# A minibinder at the helical face of a HEPN domain

The binder covers a largely helical surface on a HEPN domain-containing protein from Bacteroidota. This surface combines exposed acidic side chains, a patch of methionine, alanine and leucine, and an adjoining loop. All structures and binding outcomes here are computed, not measured.

Target sequence: MKNMSVAIDELHQKAMKLAEEAYDSKQAGKPESAQAAYLSAFEYEKAAAMLLINEYDHEPSRSVLFRSAACLLLNLPFPTLLHLREAERMVAHGLSGNPRQKLPMNCGRPGQN

Starting binder, 85 residues: MTLEEYKERMRRYVNEKNAEALEELAEDAVENLDDIKALKYLVGFLFMFLAFSLDEEFYRQVEKIAEKWEKAVEKKARRKRRAAA

Predicted structure:
Amino acid sequence: MKNMSVAIDELHQKAMKLAEEAYDSKQAGKPESAQAAYLSAFEYEKAAAMLLINEYDHEPSRSVLFRSAACLLLNLPFPTLLHLREAERMVAHGLSGNPRQKLPMNCGRPGQN
Amino acid sequence: MTLEEYKERMRRYVNEKNAEALEELAEDAVENLDDIKALKYLVGFLFMFLAFSLDEEFYRQVEKIAEKWEKAVEKKARRKRRAAA
Repeated sequence: MKNMSVAIDELHQKAMKLAEEAYDSKQAGKPESAQAAYLSAFEYEKAAAMLLINEYDHEPSRSVLFRSAACLLLNLPFPTLLHLREAERMVAHGLSGNPRQKLPMNCGRPGQN
Repeated sequence: MTLEEYKERMRRYVNEKNAEALEELAEDAVENLDDIKALKYLVGFLFMFLAFSLDEEFYRQVEKIAEKWEKAVEKKARRKRRAAA
């Protein structure tokens, strides 16, 4: 059985790879491909974050994972209301633990334009 | 150096958590890469890595580098627009 930290790292790394693919697709003028890659990245990052849902002392990883999952949805070229609600749920999960005043807020830079 | 070489070095230095090398790379890119679209791409690429950073100390070091770099790229872009007019 894998250690929870190893499982989180594997899921997080998959999400990062897909986010890079999404960013490359967006910059290449292929927003539909970027959309698919961002959504796939979101599912992996959400899965990683959810492993820490009840691990309130596992900071800053817990807060970062929920925030980055939300940010992936906010980077979608074609976000729907359902995507935005899901992003709000990710933020709410992160805040339900032990919120961080110093949590980075740079969602608006990677892939948002 | 090419855009792809800058990307590869950026990945490496982020993985190594080497903020000093990232700063030097950013400065080198602004000086030596004339393609403004490529420079803006690299700035966005760095911010993408920051969004996923689980290391708060490294994040803070690099965040300041990225912000300084973004401003330098925009300044270079304005100079090139004026020169083209």

The binder's helix 3 lies across the target's Met16, Ala19 and Tyr23. From helix 1, its Lys7 and Arg11 form salt bridges with the target's Asp24 and Glu20, respectively. Each variant modifies the incumbent, the best design so far. Mutations are always in the binder.

## Helix 3 and its neighbours

With glutamine in place of Ala51 and proline in place of Leu54, the variant is predicted to perform on par with the incumbent. Gln51 keeps the backbone hydrogen bond to the target's Arg67. In the loop after helix 3, Pro54 exchanges the target's His12, Ser61 and Val64 for Pro60, and the binder's Phe52 loses its hydrogen bond to His12. Neither mutation is retained.

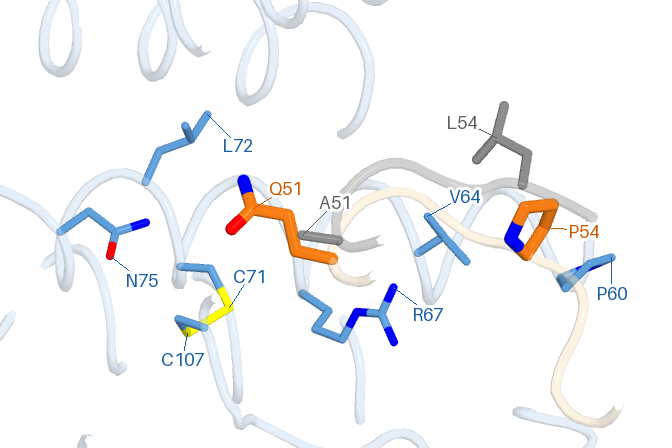
Glutamine in place of Ala51 and proline in place of Leu54, with old side chains gray, new ones orange and target residues, including Pro60 and Arg67, blue. Dashes in these pictures mark polar contacts in a single prediction; the description keeps to bonds found in a majority of the models.

Leucine in place of Phe45 and tyrosine in place of Leu54 give an equally effective binder in the model. Leu45 still rests against the target's Glu20 and Tyr23 and adds a backbone hydrogen bond to Tyr23, while Tyr54 extends leucine's contacts to the target's Leu65. These gains may be offset as the binder's Phe49 leaves Met16 and Phe52 loses its bond to His12. The incumbent stays.

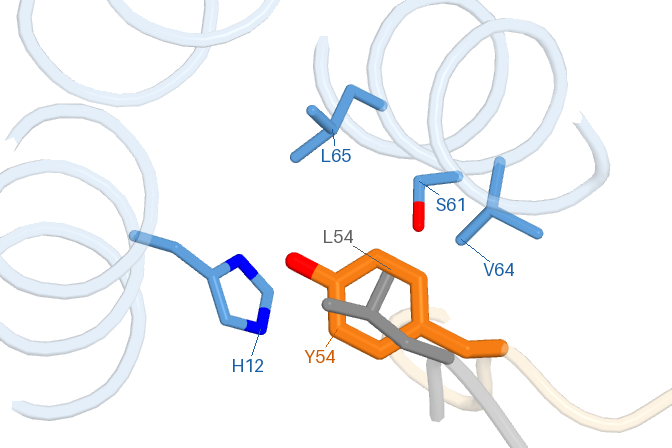
Tyrosine in place of Leu54, beside the target's His12, Ser61, Val64 and Leu65.

Leucine in place of Arg11, with glutamate in place of Arg60, seems to diminish predicted affinity sharply. No reliable complex emerges, and the pair is dropped. Arg11 pairs with the target's Glu20, whereas Arg60 only grazes its Lys102. The missing salt bridge is the likelier cause, although both mutations remove positive charge.

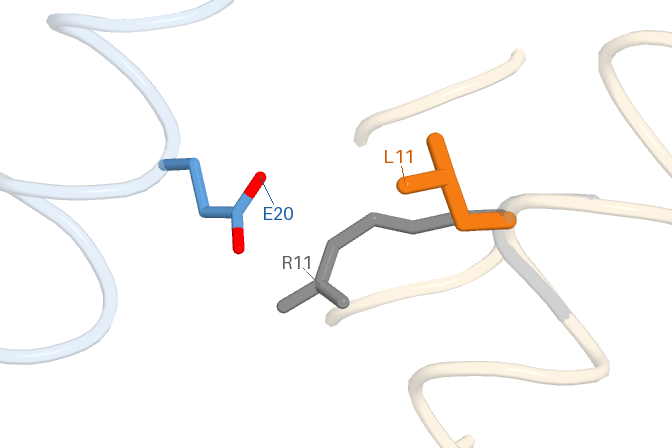
Leucine in place of Arg11, overlaid on the earlier pose near the target's Glu20.

Relative to the incumbent, the variant with methionine in place of Phe45 and asparagine in place of Ala51 is expected to bind far better. Met45 keeps contact with the target's Glu20, trading packing against Tyr23 for a backbone hydrogen bond to it. Asn51 preserves the backbone bond to Arg67. Flexible methionine may fit more easily than a ring, but these modest changes do not explain so large a gain or show which mutation supplies it. Both are carried forward.

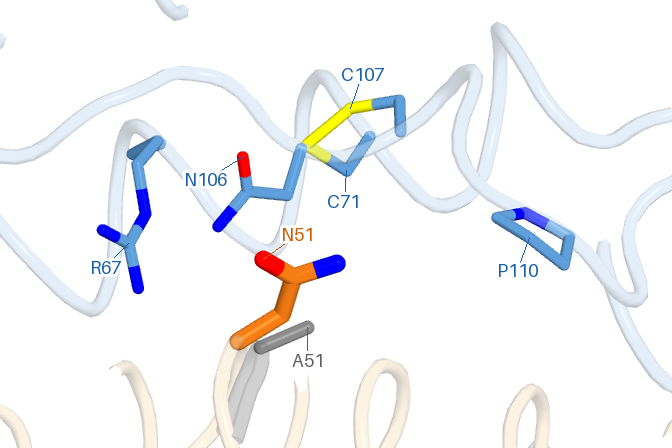
Asparagine in place of Ala51, with the target's Arg67, Cys71, Asn106 and Cys107.

## The phenylalanines over Met16

With leucine in place of Phe49, the variant is predicted to perform worse than the incumbent. The phenylalanine ring lies against the target's Met16, which the smaller leucine scarcely reaches. Some packing appears elsewhere, but the binder's Tyr59 loses a hydrogen bond to the target's Asn106. Aromatic rings often pair well with methionine, which may favor Phe49, and it stays.

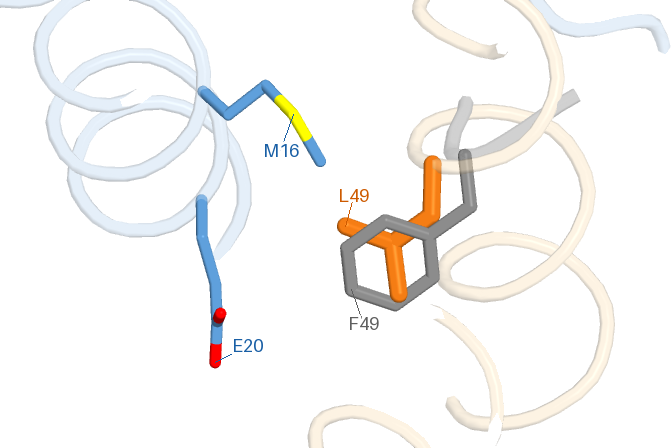
Leucine in place of Phe49, near the target's Met16 and Glu20.

Leucine in place of Phe52 yields a weaker predicted binder and is rejected. Phe52 fills a pocket lined by the target's His12, Ala15, Met16, Ala19, Glu45, Ser68 and Leu72. Leucine keeps the backbone bond to His12 but packs only against Met16 and Leu72. The binder's Asn51 also loses Arg67, and Leu54 loses Ser61 and Val64, suggesting that an underfilled pocket unsettles the neighbouring residues.

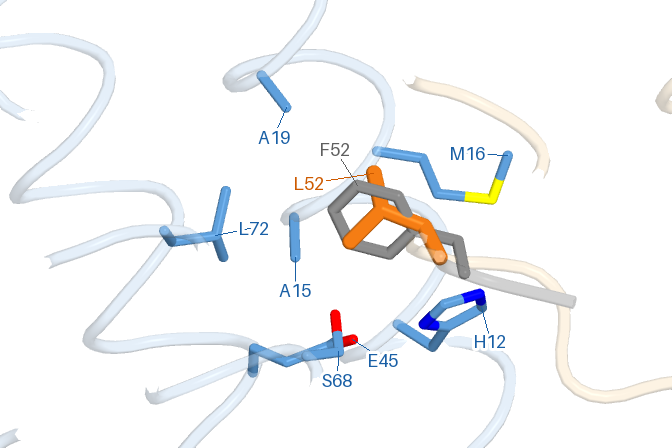
Leucine in place of Phe52, among target residues including His12, Met16, Ala19 and Leu72.

## The acidic edge and the loop after helix 3

Tyrosine in place of Lys7, with phenylalanine in place of Tyr59, seems to reduce modelled affinity greatly. The model finds no dependable pose, and neither is kept. Tyrosine cannot reproduce lysine's salt bridge to the target's Asp24, and phenylalanine lacks the hydroxyl for bonding to its Asn106. Either loss could contribute.

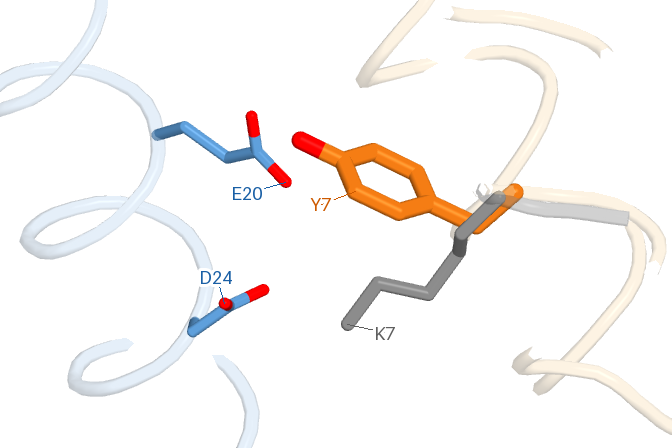
Tyrosine in place of Lys7, overlaid on the earlier pose near the target's Glu20 and Asp24.

The variant with asparagine in place of Ser53 is expected to bind worse than the incumbent. Both side chains only brush the target's Val64, but the binder's Tyr59 loses its contacts with the target's Pro104 and Asn106. The effect may be indirect, through the shape of the loop leading into helix 4. Serine stays.

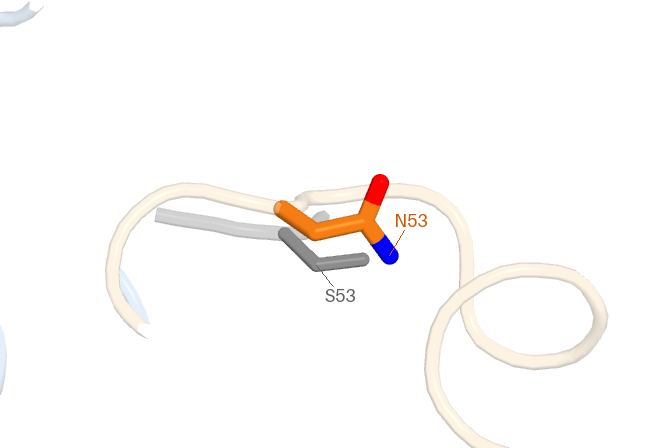
Asparagine in place of Ser53, with no target residue close enough to draw.

With alanine in place of Lys7 and tyrosine in place of Leu54, predicted performance falls far below the incumbent's. No convincing pose is found, and both are discarded. Tyr54 was tolerated earlier, although in a different background, so suspicion falls on the removal of the charge facing the target's Asp24.

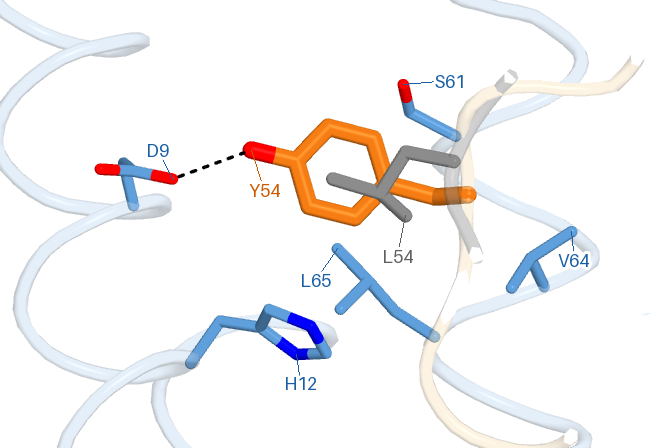
Tyrosine in place of Leu54, with the target's Asp9, His12, Ser61, Val64 and Leu65.

Asparagine in place of Tyr41 and arginine in place of Leu54 make a stronger predicted binder. Asn41 retains the backbone bond to the target's Tyr23, but gives up tyrosine's packing against Tyr23 and Gln27 and its hydrogen bond to Asp24. Arg54 still lies along the target's Ser61, Val64 and Leu65, and adds a salt bridge to Asp9 and a hydrogen bond to Ser61. These links plausibly outweigh the losses, which include the bond from the binder's Tyr59 to Asn106, though neither mutation is tested alone. Both join the incumbent.

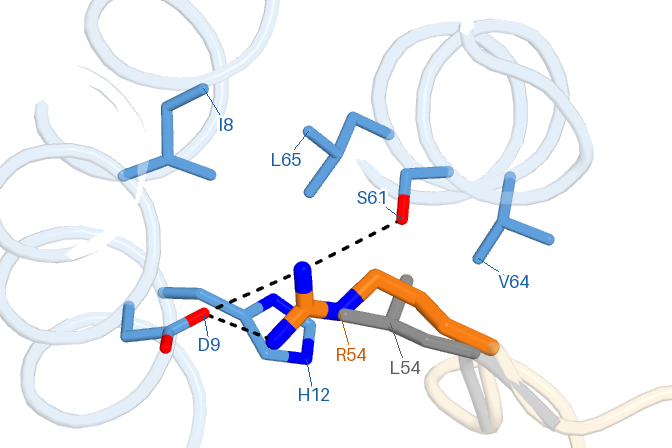
Arginine in place of Leu54, among target residues including Asp9, Ser61 and Val64.

Asparagine in place of Lys7, with asparagine in place of Met45, seems to weaken computed affinity severely. The complex cannot be placed with confidence, and the pair is dropped. Asn7 has no charge for the target's Asp24, and Asn45 is shorter and more polar than the methionine against Glu20. Every replacement of Lys7 accompanies a large decline, which implicates its salt bridge, although each comes with another mutation.

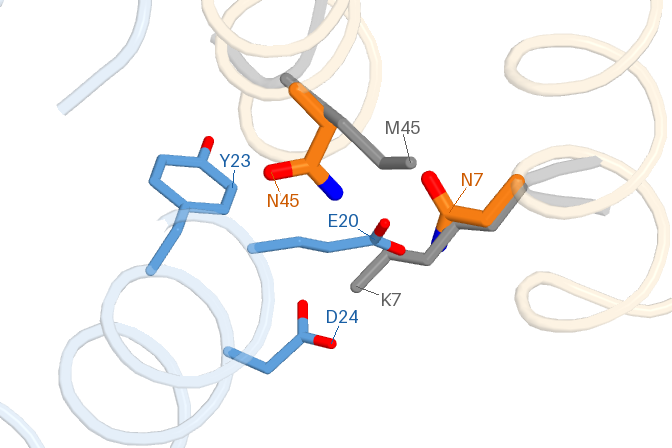
Asparagine in place of both Lys7 and Met45, overlaid on the earlier pose near the target's Glu20, Tyr23 and Asp24.

Relative to the incumbent, isoleucine in place of Ser53 is expected to improve binding, and it is retained. Like serine, it hardly meets the target's Val64, and the binder's Met48, Asn51 and Glu56 lose packing against Tyr23, Cys71 and Pro60, respectively. The contacts do not explain the gain. A branched, nonpolar side chain may support the loop better than serine or asparagine.

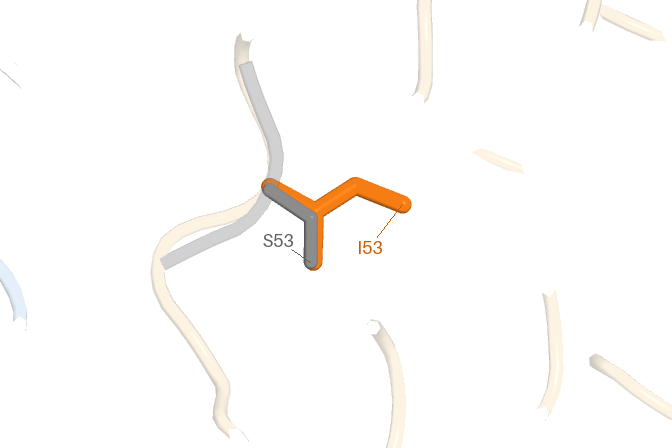
Isoleucine in place of Ser53, with no target residue near enough to show.

## Helix 4 and the rim of the interface

With tryptophan in place of Glu56 and tyrosine in place of Arg60, the variant is predicted to match the incumbent. Trp56 keeps contact with the target's Gln101 and adds Pro60, while Tyr60 loses arginine's marginal contact with Gln101. The binder's Phe47 also picks up the target's Arg109. Extra aromatic bulk at this rim brings no apparent net benefit, and neither mutation is kept.

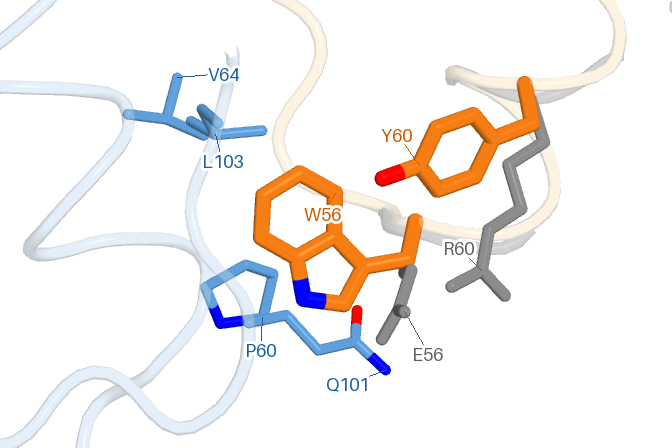
Tryptophan in place of Glu56 and tyrosine in place of Arg60, near the target's Pro60, Val64, Gln101 and Leu103.

Lysine in place of Arg54 gives a weaker binder in the model. It preserves the salt bridge to the target's Asp9 and the packing against His12, Ser61 and Val64, but loses the hydrogen bond to Ser61. Arginine's broader guanidinium group can probably serve Asp9 and Ser61 together, and it stays.

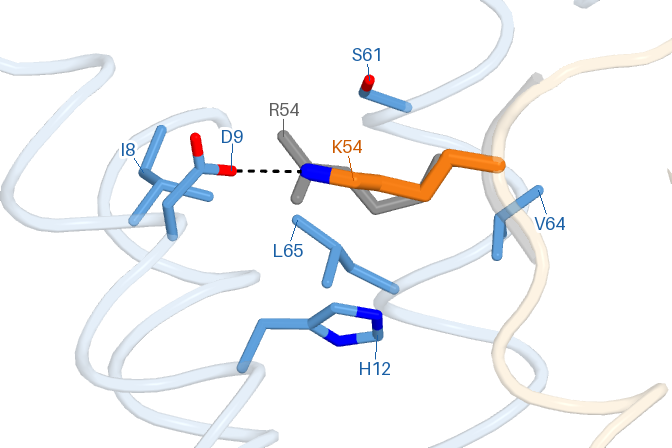
Lysine in place of Arg54, with the target's Asp9, His12, Ser61 and Val64.

Alanine in place of Gly44, with tyrosine in place of Glu70, seems to lower predicted affinity steeply. No trustworthy pose results, and both are rejected. Gly44 only skims the target's Tyr23, and Glu70 has no persistent partner in the incumbent, so existing contacts explain little. An added methyl group might crowd Tyr23, but the tyrosine could also be responsible.

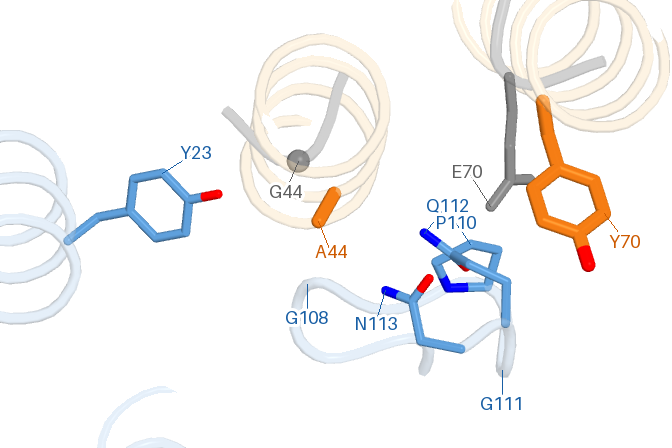
Alanine in place of Gly44 and tyrosine in place of Glu70, with the target's Tyr23 and loop residues including Pro110.

The variant with histidine in place of Asn15 and lysine in place of Asn51 is expected to bind far worse than the incumbent. Its pose is unresolved, and it is set aside. Asn15 only lightly contacts the target's Gln13 and Met16, while Asn51 has the backbone bond to Arg67. Lysine may be repelled by that arginine, unlike the neutral residues seen at this position, though an effect of His15 cannot be excluded.

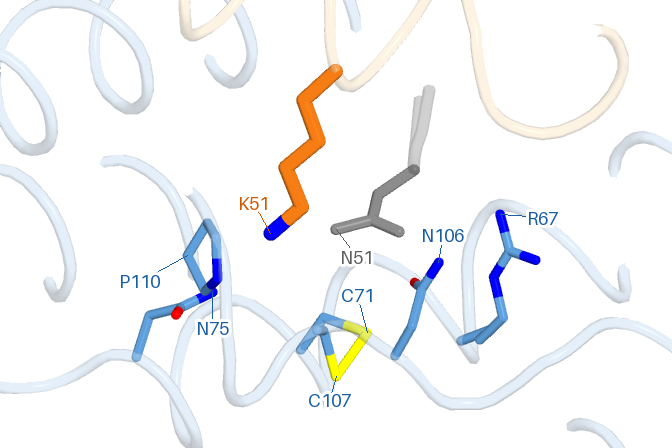
Lysine in place of Asn51, overlaid on the earlier pose near the target's Arg67, Cys71 and Cys107.

With leucine in place of Phe49 and glutamine in place of Glu56, the variant is predicted to perform far worse than the incumbent. Leu49 contacts the target's Met16 but loses Glu20, while Gln56 adds Pro60 to the existing Gln101 contact. The binder's Glu4 also comes close to the like-charged target Asp24. The decline agrees with the earlier result for Leu49 alone, but its greater size cannot be assigned to either mutation. Neither is retained.

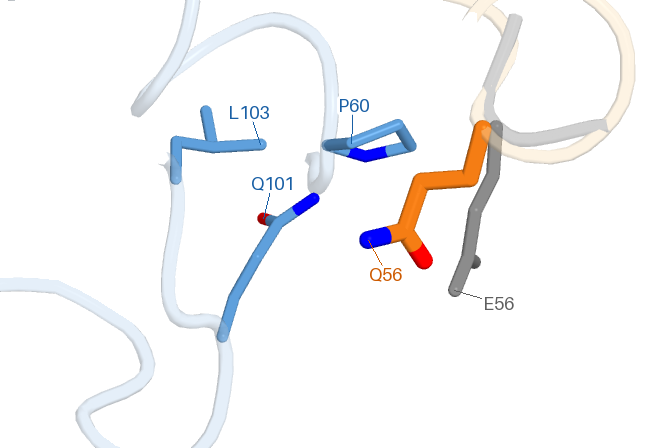
Glutamine in place of Glu56, near the target's Pro60, Gln101 and Leu103.

## The resulting complex

The best design carries Asn41, Met45, Asn51, Ile53 and Arg54. It is predicted to bind far better than the starting design, with a confidently modelled interface.

Final binder: MTLEEYKERMRRYVNEKNAEALEELAEDAVENLDDIKALKNLVGMLFMFLNFIRDEEFYRQVEKIAEKWEKAVEKKARRKRRAAA

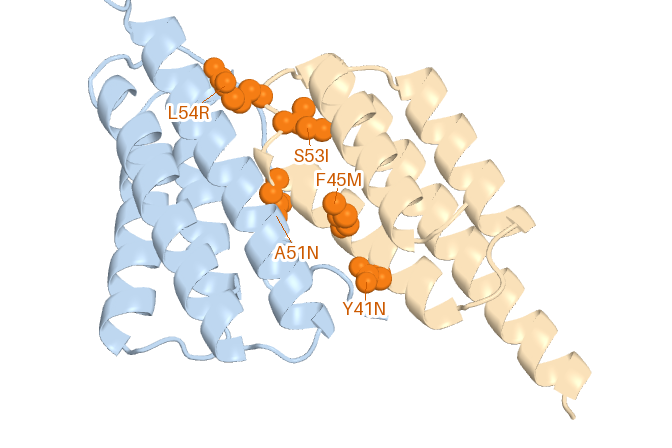
The whole final complex, with the target pale blue, the binder pale orange and side chains that differ from the start as orange spheres.

## What the target asks of a binder

The predictions favor an aromatic centre flanked by positive charges. The binder's Phe52 fills the pocket around the target's His12, Met16 and Leu72, while Phe49 and Met48 cover the adjacent surface near Glu20. Lys7 and Arg11 meet the target's Asp24 and Glu20. At the other end, arginine at binder position 54 reaches both Asp9 and Ser61 and is preferred to lysine.

Binder positions 41, 45 and 51 supply backbone hydrogen bonds to the target's Tyr23 and Arg67. The favored combination is asparagine, methionine and asparagine, though their separate contributions are unknown. Isoleucine is preferred at position 53 despite little direct contact.

The predictions argue against shrinking Phe49 or Phe52 to leucine and against asparagine at position 53. On evidence from paired mutations only, they also discourage neutralizing Lys7 or Arg11, enlarging Gly44, or placing a positive charge beside the target's Arg67.